Interviewer: An exposed strand offers backbone hydrogen bonds, but its greasy and charged side chains also need suitable partners. That is the problem facing a nanobody against this archaeal HTH arsR-type domain-containing protein. Both chains are numbered sequentially, without antibody numbering.

The target: MKHKINISQLKKYDINQKIITALADSESRSILFSIIRKGKTATDLSESLKIPLSSVYKKLSDLEDLALILVEKYMISEKGRRFKTYRSRITKAEIIIKKLEPTLRLYGK

The starting nanobody: QVQLVESVGGLVQPGDSLRLSCAASGPTFDKSTIAWFRQVPGKEREFVSHIANPILLVYADSVEGRFTISRDSAKRTVYLQMNTLAPEDTAAYYCAAAENPGALRILPEDFSSWGQGTLVTVSS

In silico complex, binder last:
């Protein structure tokens, strides 16, 4: 009897791998944990974390796609431009590797 | 589509433990995210925990280290183990289901099926 892999189950565990991969990236972690208590703009993050702005936008897009951050509000600059602020949806993550598939525990508000 | 039945809650003392179960029936149990919410009278429902799949578990900060969610697929049941209970844990507890797996779902409007709720009272 052949064992068939359920495609839905593979895609479900794919999200776990994507989150783990994002958390393994030091720049993404720096961004994520710097916006737990207070929202920041991409420019704020680039300046404070010493990360190129283009990289910050890419990381923010990836983190938002994974639902690890959200847009908190719009801000208006001195020149009248609107900017987004971002906040983390999680405050802690635990990755537990005891078996082939790691267990991921997320904590948030 | 999914029908949910919570176990009987209870009256306990501070520091006690209690395990709630949520038995699910219906054709989409295996594809459903099952969550626990709680509600204190006069307040909105508050997210407690959900299990998106057997290896992705999500908790509210307020229950970190005290509550554990688990799923038994053979029994079609999700459990909430509540340890070190305190008076602030007193609430009606609801299990809920959403049929879109893989999303981080923490808002009540993300869930389409709800149990009737069970009261947990922790004496003060």
């Amino acid at each position: 009897m052949k064992h068939k892999i359920n495609i839905s189950q593979l895609k479900k565990y794919d999200i776990n791998q994507k989150i783990i991969t994002a958390l393994a990236d030091s720049e993404s972690r720096s961004i994520l944990f710097s916006i737990i208590r207070k929202g920041k703009t991409a420019t704020d993050l680039s300046e404070s974390l010493k990360i190129p702005l283009s990289s910050v936008y890419k990381k923010l897009s990836d983190l938002e796609d994974l639902a690890l951050i959200l847009v908190e509000k719009y801000m208006i600059s001195e020149k009248g431009r609107r900017f987004k602020t971002y906040r983390s949806r999680i405050t802690k993550a635990e990755i537990i590797i005891k078996k082939l598939e790691p267990t991921l525990r997320l904590y948030g508000k | 589509q999914v029908q949910l039945v919570e176990s009987v809650g209870g009256l306990v003392q501070p520091g006690d433990s209690l395990r709630l179960s949520c038995a699910a029936s219906g054709p989409t149990f295996d594809k459903s995210t099952i969550a626990w919410f709680r509600q204190v009278p006069g307040k909105e429902r508050e997210f407690v925990s959900h299990i998106a799949n057997p290896i992705l578990l999500v908790y509210a900060d307020s229950v970190e280290g005290r509550f554990t969610i688990s799923r038994d697929s053979a029994k079609r049941t999700v459990y909430l183990q509540m340890n070190t209970l305190a008076p602030e844990d007193t609430a009606a507890y609801y299990c809920a289901a959403a049929e879109n797996p893989g999303a981080l779902r923490i808002l009540p409007e993300d869930f389409s099926s709800w149990g009737q709720g069970t009261l947990v009272t922790v004496s003060s």

How are they arranged?

Designer: The binder's CDR2 pairs with the target strand from L104 to G108, while framework residues and CDR3 touch nearby. All structures and binding effects here are computed, not measured, and may be mistaken.

Interviewer: Up, down or flat: binding after Y59I+G102R?

Designer: Down, by prediction. Binder Y59 pairs with the strand and lies against target Y107, while G102 in CDR3 only grazes target I15. Losing the ring or crowding the glycine site could hurt, but the variant has no reliable pose to tell us.

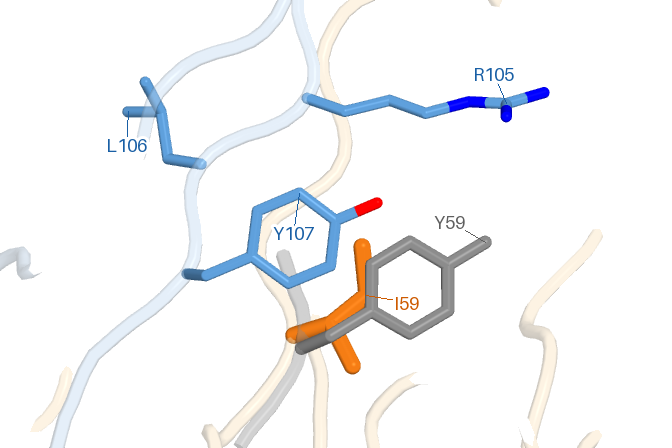
Y59I near target R105, L106 and Y107, with the old side chain gray, the new one orange and target residues blue. The close-ups each come from a single predicted structure, whose polar contacts are dashed; the discussion ignores those that don't recur across predictions.

Interviewer: In which direction does N53Y+L56E push binding?

Designer: Steeply downward in the prediction. In CDR2, N53 touches target Y13, and L56 nestles among target I15, N16, L104 and L106. The new arrangement is uncertain, but a charge in that mostly greasy patch is plausibly costly.

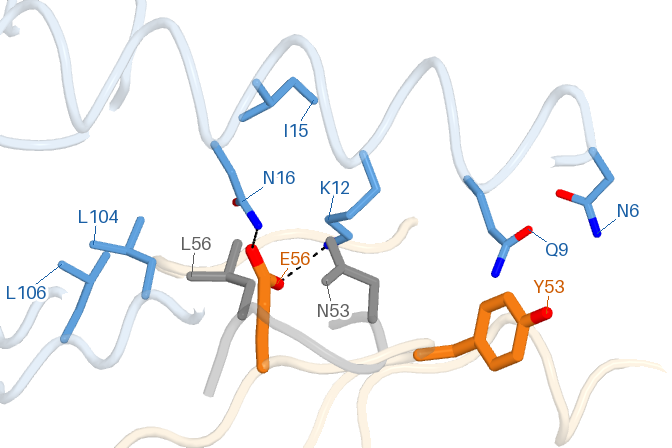
N53Y and L56E with target residues including I15, N16, L104 and L106.

Interviewer: Your call on D30N+L57I+Y59F: keep, cut or indifferent?

Designer: Cut; predicted binding worsens. D30 in CDR1 has no lasting contact, whereas binder L57 and Y59 both hydrogen-bond to the target backbone. Isoleucine branches closer to the backbone and phenylalanine lacks the hydroxyl, but without a dependable pose the cause stays open.

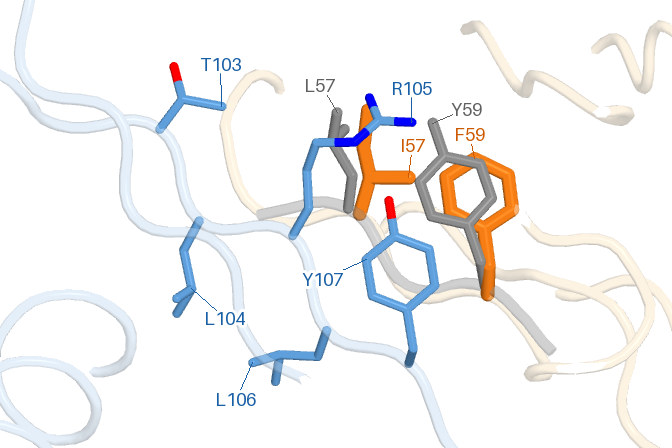
L57I and Y59F beside target T103 to Y107.

Interviewer: How does L56K+Y59W affect affinity?

Designer: Predicted affinity drops sharply, and the binder cannot be placed with confidence. Lysine brings a charge to where L56 meets the target's leucines, and tryptophan adds bulk beside target Y107. Either might disrupt the pairing.

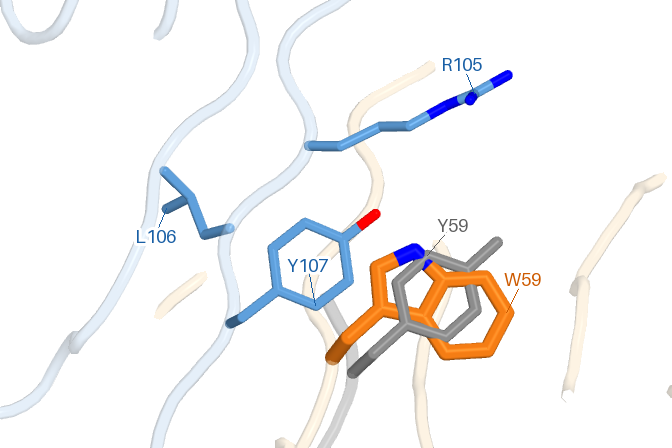
Y59W near target R105, L106 and Y107, with the variant laid onto the earlier design's pose.

Interviewer: Which binds more tightly, I55V+L57V+Y59E or the best design so far?

Designer: The best design so far, by a wide predicted margin. Binder I55 rests on target Y13 and E101, L57 on target R105, and Y59 on target Y107. Shrinking the first two and charging the third may strip away too much packing, though no trustworthy pose emerges.

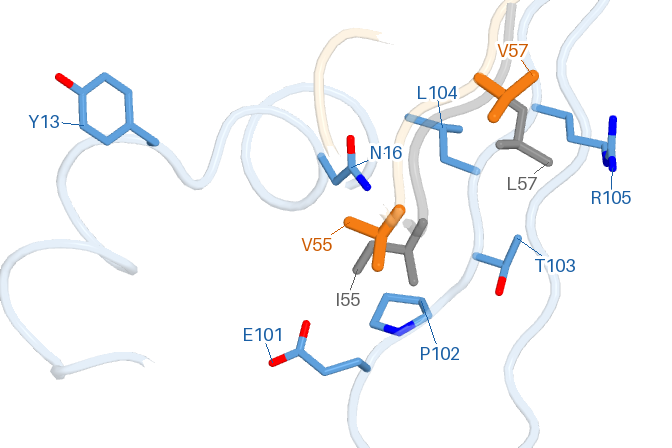
I55V and L57V near target Y13, E101 and R105.

Interviewer: What does L57T+L104D do to complex formation?

Designer: It is predicted to be strongly disfavoured. The binder's own L104, in CDR3, covers target A67 and L106, an unwelcoming surface for aspartate. Threonine also offers target R105 less to lean on. Both are inferences, since the pose is unresolved.

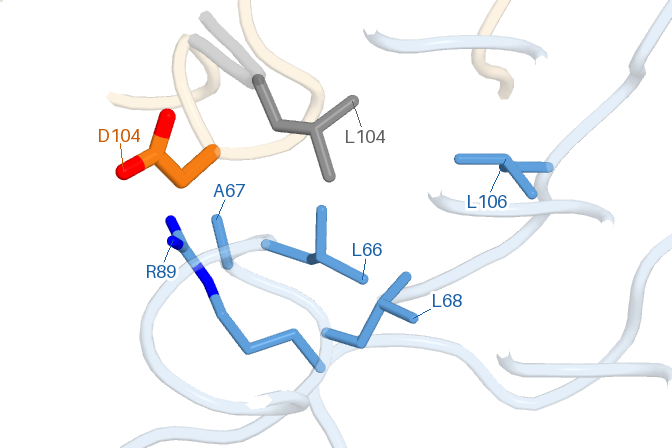
L104D near target A67, L68 and L106, with the variant laid onto the earlier design's pose.

Interviewer: Up, down or flat after N53D+V58I?

Designer: Far down, as predicted, with no convincing pose. The mutations add a charge where binder N53 meets target Y13, and a methyl group where binder V58 meets target L106. Those contacts don't explain so large a loss.

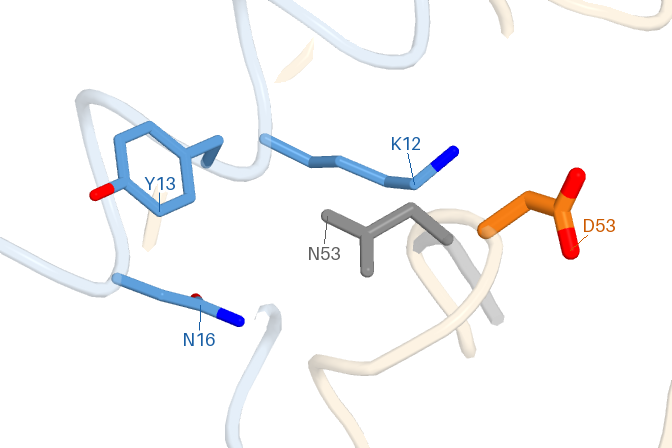
N53D near target K12, Y13 and N16.

Interviewer: Which way does S32L+I55N+L57E push binding?

Designer: Upward in the prediction, so all three mutations carry forward. Binder E57 keeps leucine's backbone bonds and packing, and adds a salt bridge to target R105. N55 gives up packing on target Y13 and E101, but hydrogen-bonds to E101 and touches T103. L32 in CDR1 makes no steady contact. Polar partners probably suit this face of the strand, though no single mutation can claim the gain.

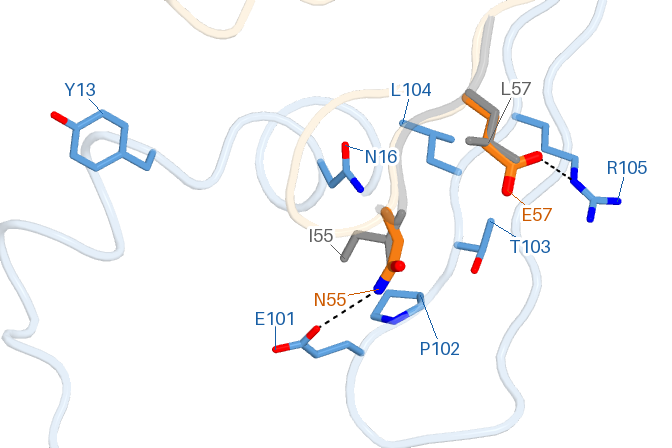
I55N and L57E with target residues including E101, T103 and R105.

Interviewer: Keep, cut or indifferent on L56V+E57W?

Designer: Cut; binding is predicted to weaken. Tryptophan cannot form binder E57's salt bridge with target R105, and valine has less reach than L56 toward target L104 and L106. The variant's actual placement is unclear.

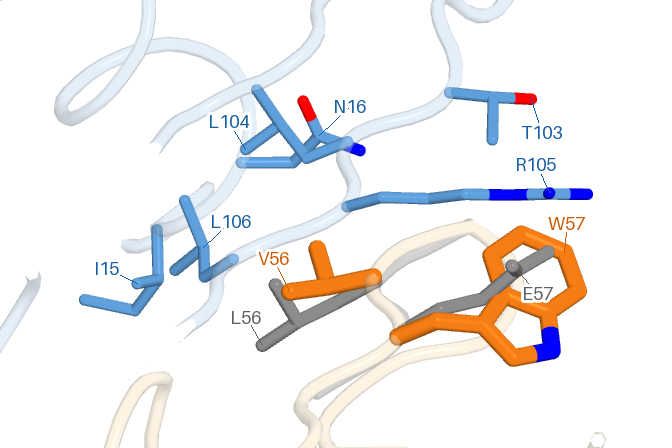
L56V and E57W near target L104, R105 and L106.

Interviewer: What is the effect of A52L+V58L on affinity?

Designer: Predicted affinity increases, and this becomes the best design so far. In CDR2, V58 had come to only brush target L106, and the longer L58 settles against it. L52 just reaches target I15, where alanine had no stable contact. Binder N53 and L56 also engage target N16, while a few contacts elsewhere lapse. Better filling of the greasy surface is a plausible reason.

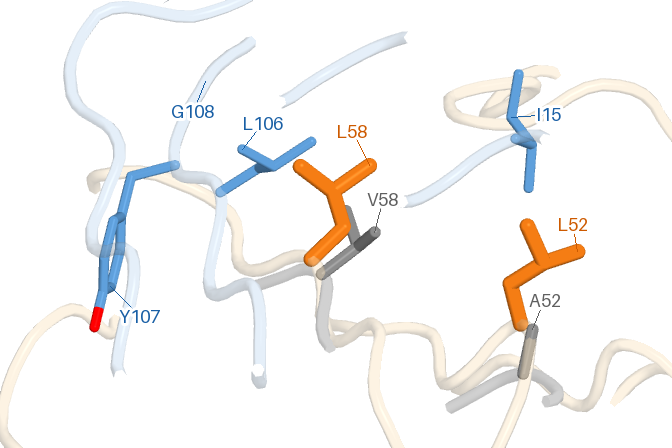
A52L and V58L near target I15, L106 and Y107.

Interviewer: Which holds tighter, L58V+R105L+F111Y or the best design so far?

Designer: The best design so far, by prediction. Binder V58 still contacts target L106. In CDR3, replacing R105 removes a faint touch on target R89, and position 111 stays clear of the target. Binder L104 trades target A67 for R89. The shorter valine may matter, but the contacts give no clear cause.

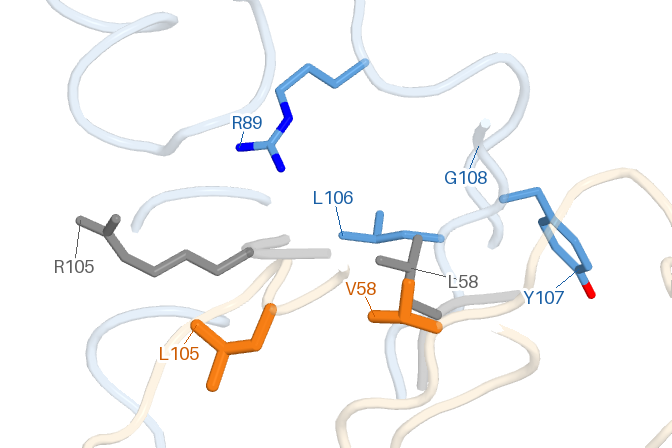
L58V and R105L with target R89, L106, Y107 and G108.

Interviewer: How does complex formation fare with N53W+P54R?

Designer: It is predicted to be heavily disfavoured. Binder N53 touches target Y13 and hydrogen-bonds to N16; tryptophan loses both and lies against target K12. R54 loses proline's light touch on Y13. This turn of CDR2 may need compact residues, and new bonds from binder N55 evidently don't compensate.

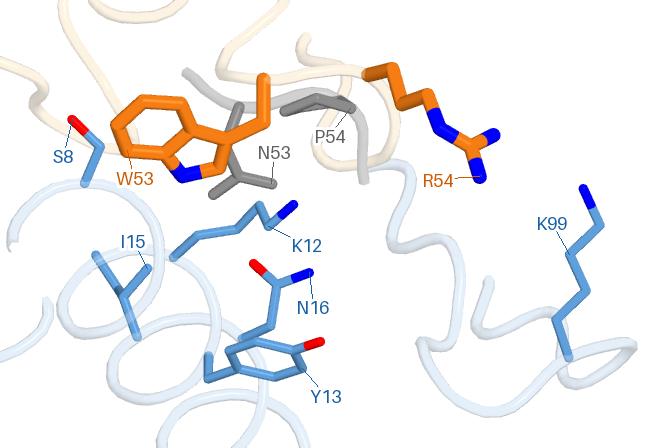
N53W and P54R near target K12, Y13 and N16.

Interviewer: Binding after P54V+L56H: up, down or flat?

Designer: Well down in the prediction, with no settled pose. Binder L56 sits against target N16, L104 and L106, where a polar, flat histidine may fit poorly. Valine also removes proline's backbone constraint beside target Y13.

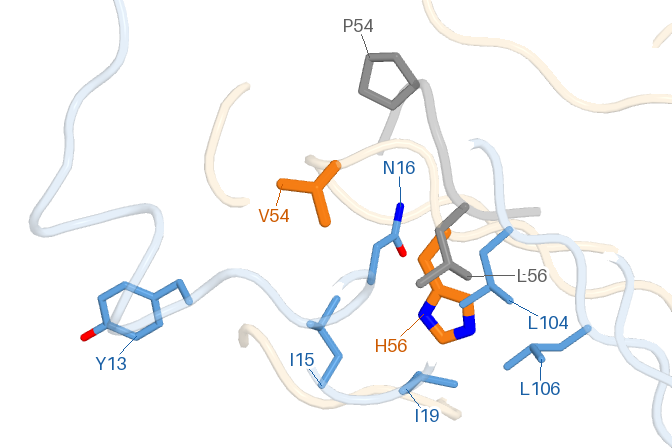
P54V and L56H near target Y13, N16, L104 and L106.

Interviewer: Where does N53M+E57M+I106Y send binding?

Designer: Downward, as modelled. Binder M53 touches target N16 but loses the hydrogen bond and the Y13 contact. M57 retains strand pairing and packing on target R105, without the salt bridge. In CDR3, Y106 hydrogen-bonds to target R89, which isoleucine only skims. The lost polar pairs may outweigh that gain.

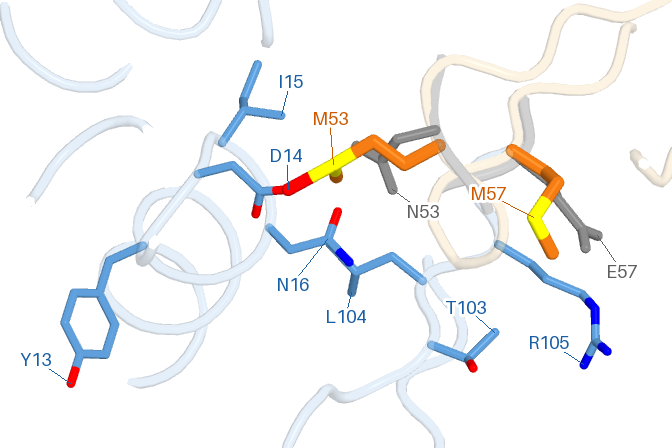
N53M and E57M near target Y13, N16 and R105.

Interviewer: Keep, cut or indifferent for L104F+I106Q?

Designer: Cut; predicted binding declines. Binder F104 keeps leucine's contacts with target A67, L68 and L106 and adds packing on R89 and I90, while Q106 hydrogen-bonds to R89. However, binder N53 loses its bond to target N16. Extra bulk in CDR3 might unsettle CDR2.

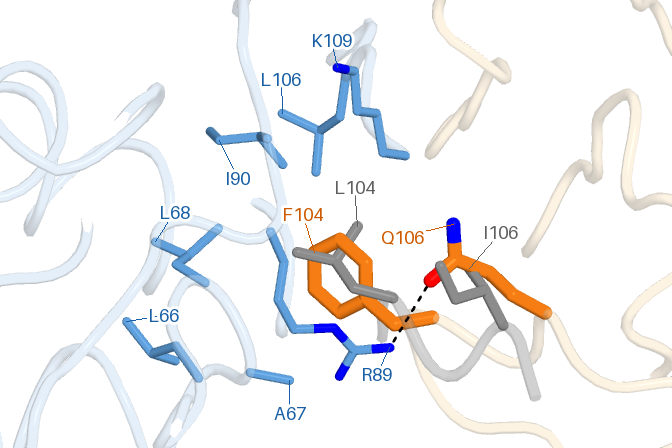
L104F and I106Q near target A67, L68, R89 and I90.

Interviewer: What does T33Q+N55K do to affinity?

Designer: Affinity is predicted to rise, so both mutations are carried on. Binder K55 keeps asparagine's backbone bonds to target N16 and L104, and its long chain adds packing on Y13 and T103. No salt bridge appears, so reach may matter more than charge. Position 33 in CDR1 has no steady contact either way, though it could help indirectly. Binder I106 also settles onto target R89.

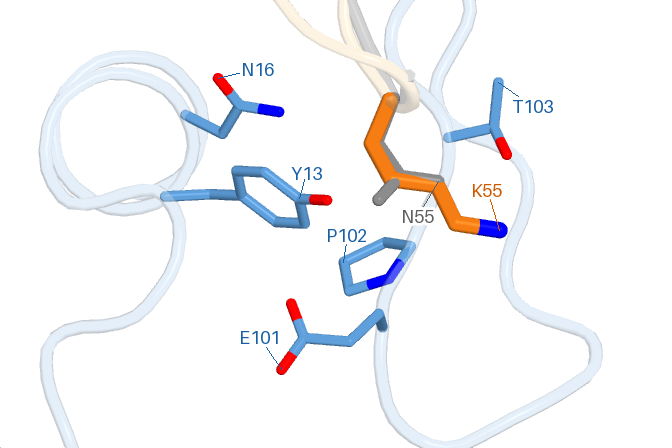
N55K near target Y13, N16, E101 and T103.

Interviewer: Which binds better, P54T+L58I+I106R or the best design so far?

Designer: The prediction favours the best design so far. Binder T54 gains hydrogen bonds to target N16, but N53 loses its own, and positions 53 to 55 all leave target Y13. I58 only grazes target L106, where leucine covers L106 and Y107. Binder R106 bonds to the target backbone yet brings its positive charge close to R89. Any of these could contribute.

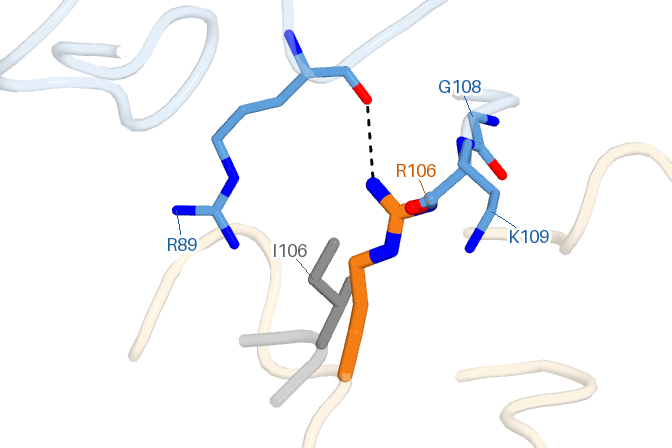
I106R near target R89, G108 and K109.

Interviewer: And complex formation with N100K+R105L?

Designer: It is predicted to be essentially unaffected, so neither mutation is kept. In CDR3, position 100 has no steady contact before or after, and binder R105 gives up only a glancing touch on target R89. This hints that R105L was not the main trouble in its earlier trial.

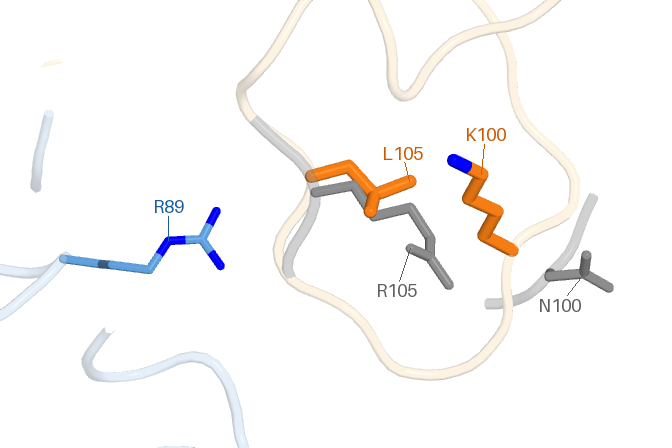
N100K and R105L with target R89.

Interviewer: Which design is best overall?

Designer: The one combining S32L+T33Q+A52L+I55K+L57E+V58L. It is predicted to bind far better than the start, with moderate confidence in its interface.

Its sequence: QVQLVESVGGLVQPGDSLRLSCAASGPTFDKLQIAWFRQVPGKEREFVSHILNPKLELYADSVEGRFTISRDSAKRTVYLQMNTLAPEDTAAYYCAAAENPGALRILPEDFSSWGQGTLVTVSS

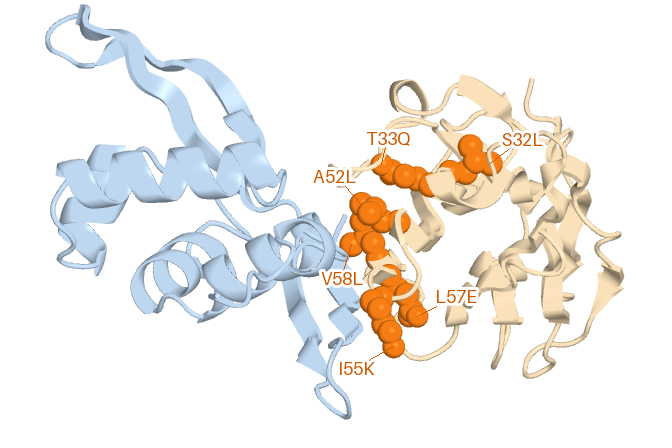
The whole final complex, target pale blue and binder pale orange, with side chains that differ from the start as orange spheres.

Interviewer: What does this target want from a binder?

Designer: The predictions favour a CDR2 that pairs with the target strand through the backbone of positions 55, 57 and 59. On the greasy side, they favour leucines at binder 56, 58 and 104 around target L106. On the other face, they favour a long K55 over target Y13 and T103, an acidic E57 against R105, and Y59 against Y107.

At the edges, the favoured design has compact N53 and P54 by target Y13 and N16, and I106 on target R89. Its framework D61 bonds to target T91 and G108, and E64 pairs with K92, though neither was varied.

The predictions argue against charged or polar residues at binder 56, an acid at 104, bulk at 53, and replacing Y59. Added contacts with target R89 do not by themselves signal improvement. Since every trial combines mutations, each single-position preference remains an inference.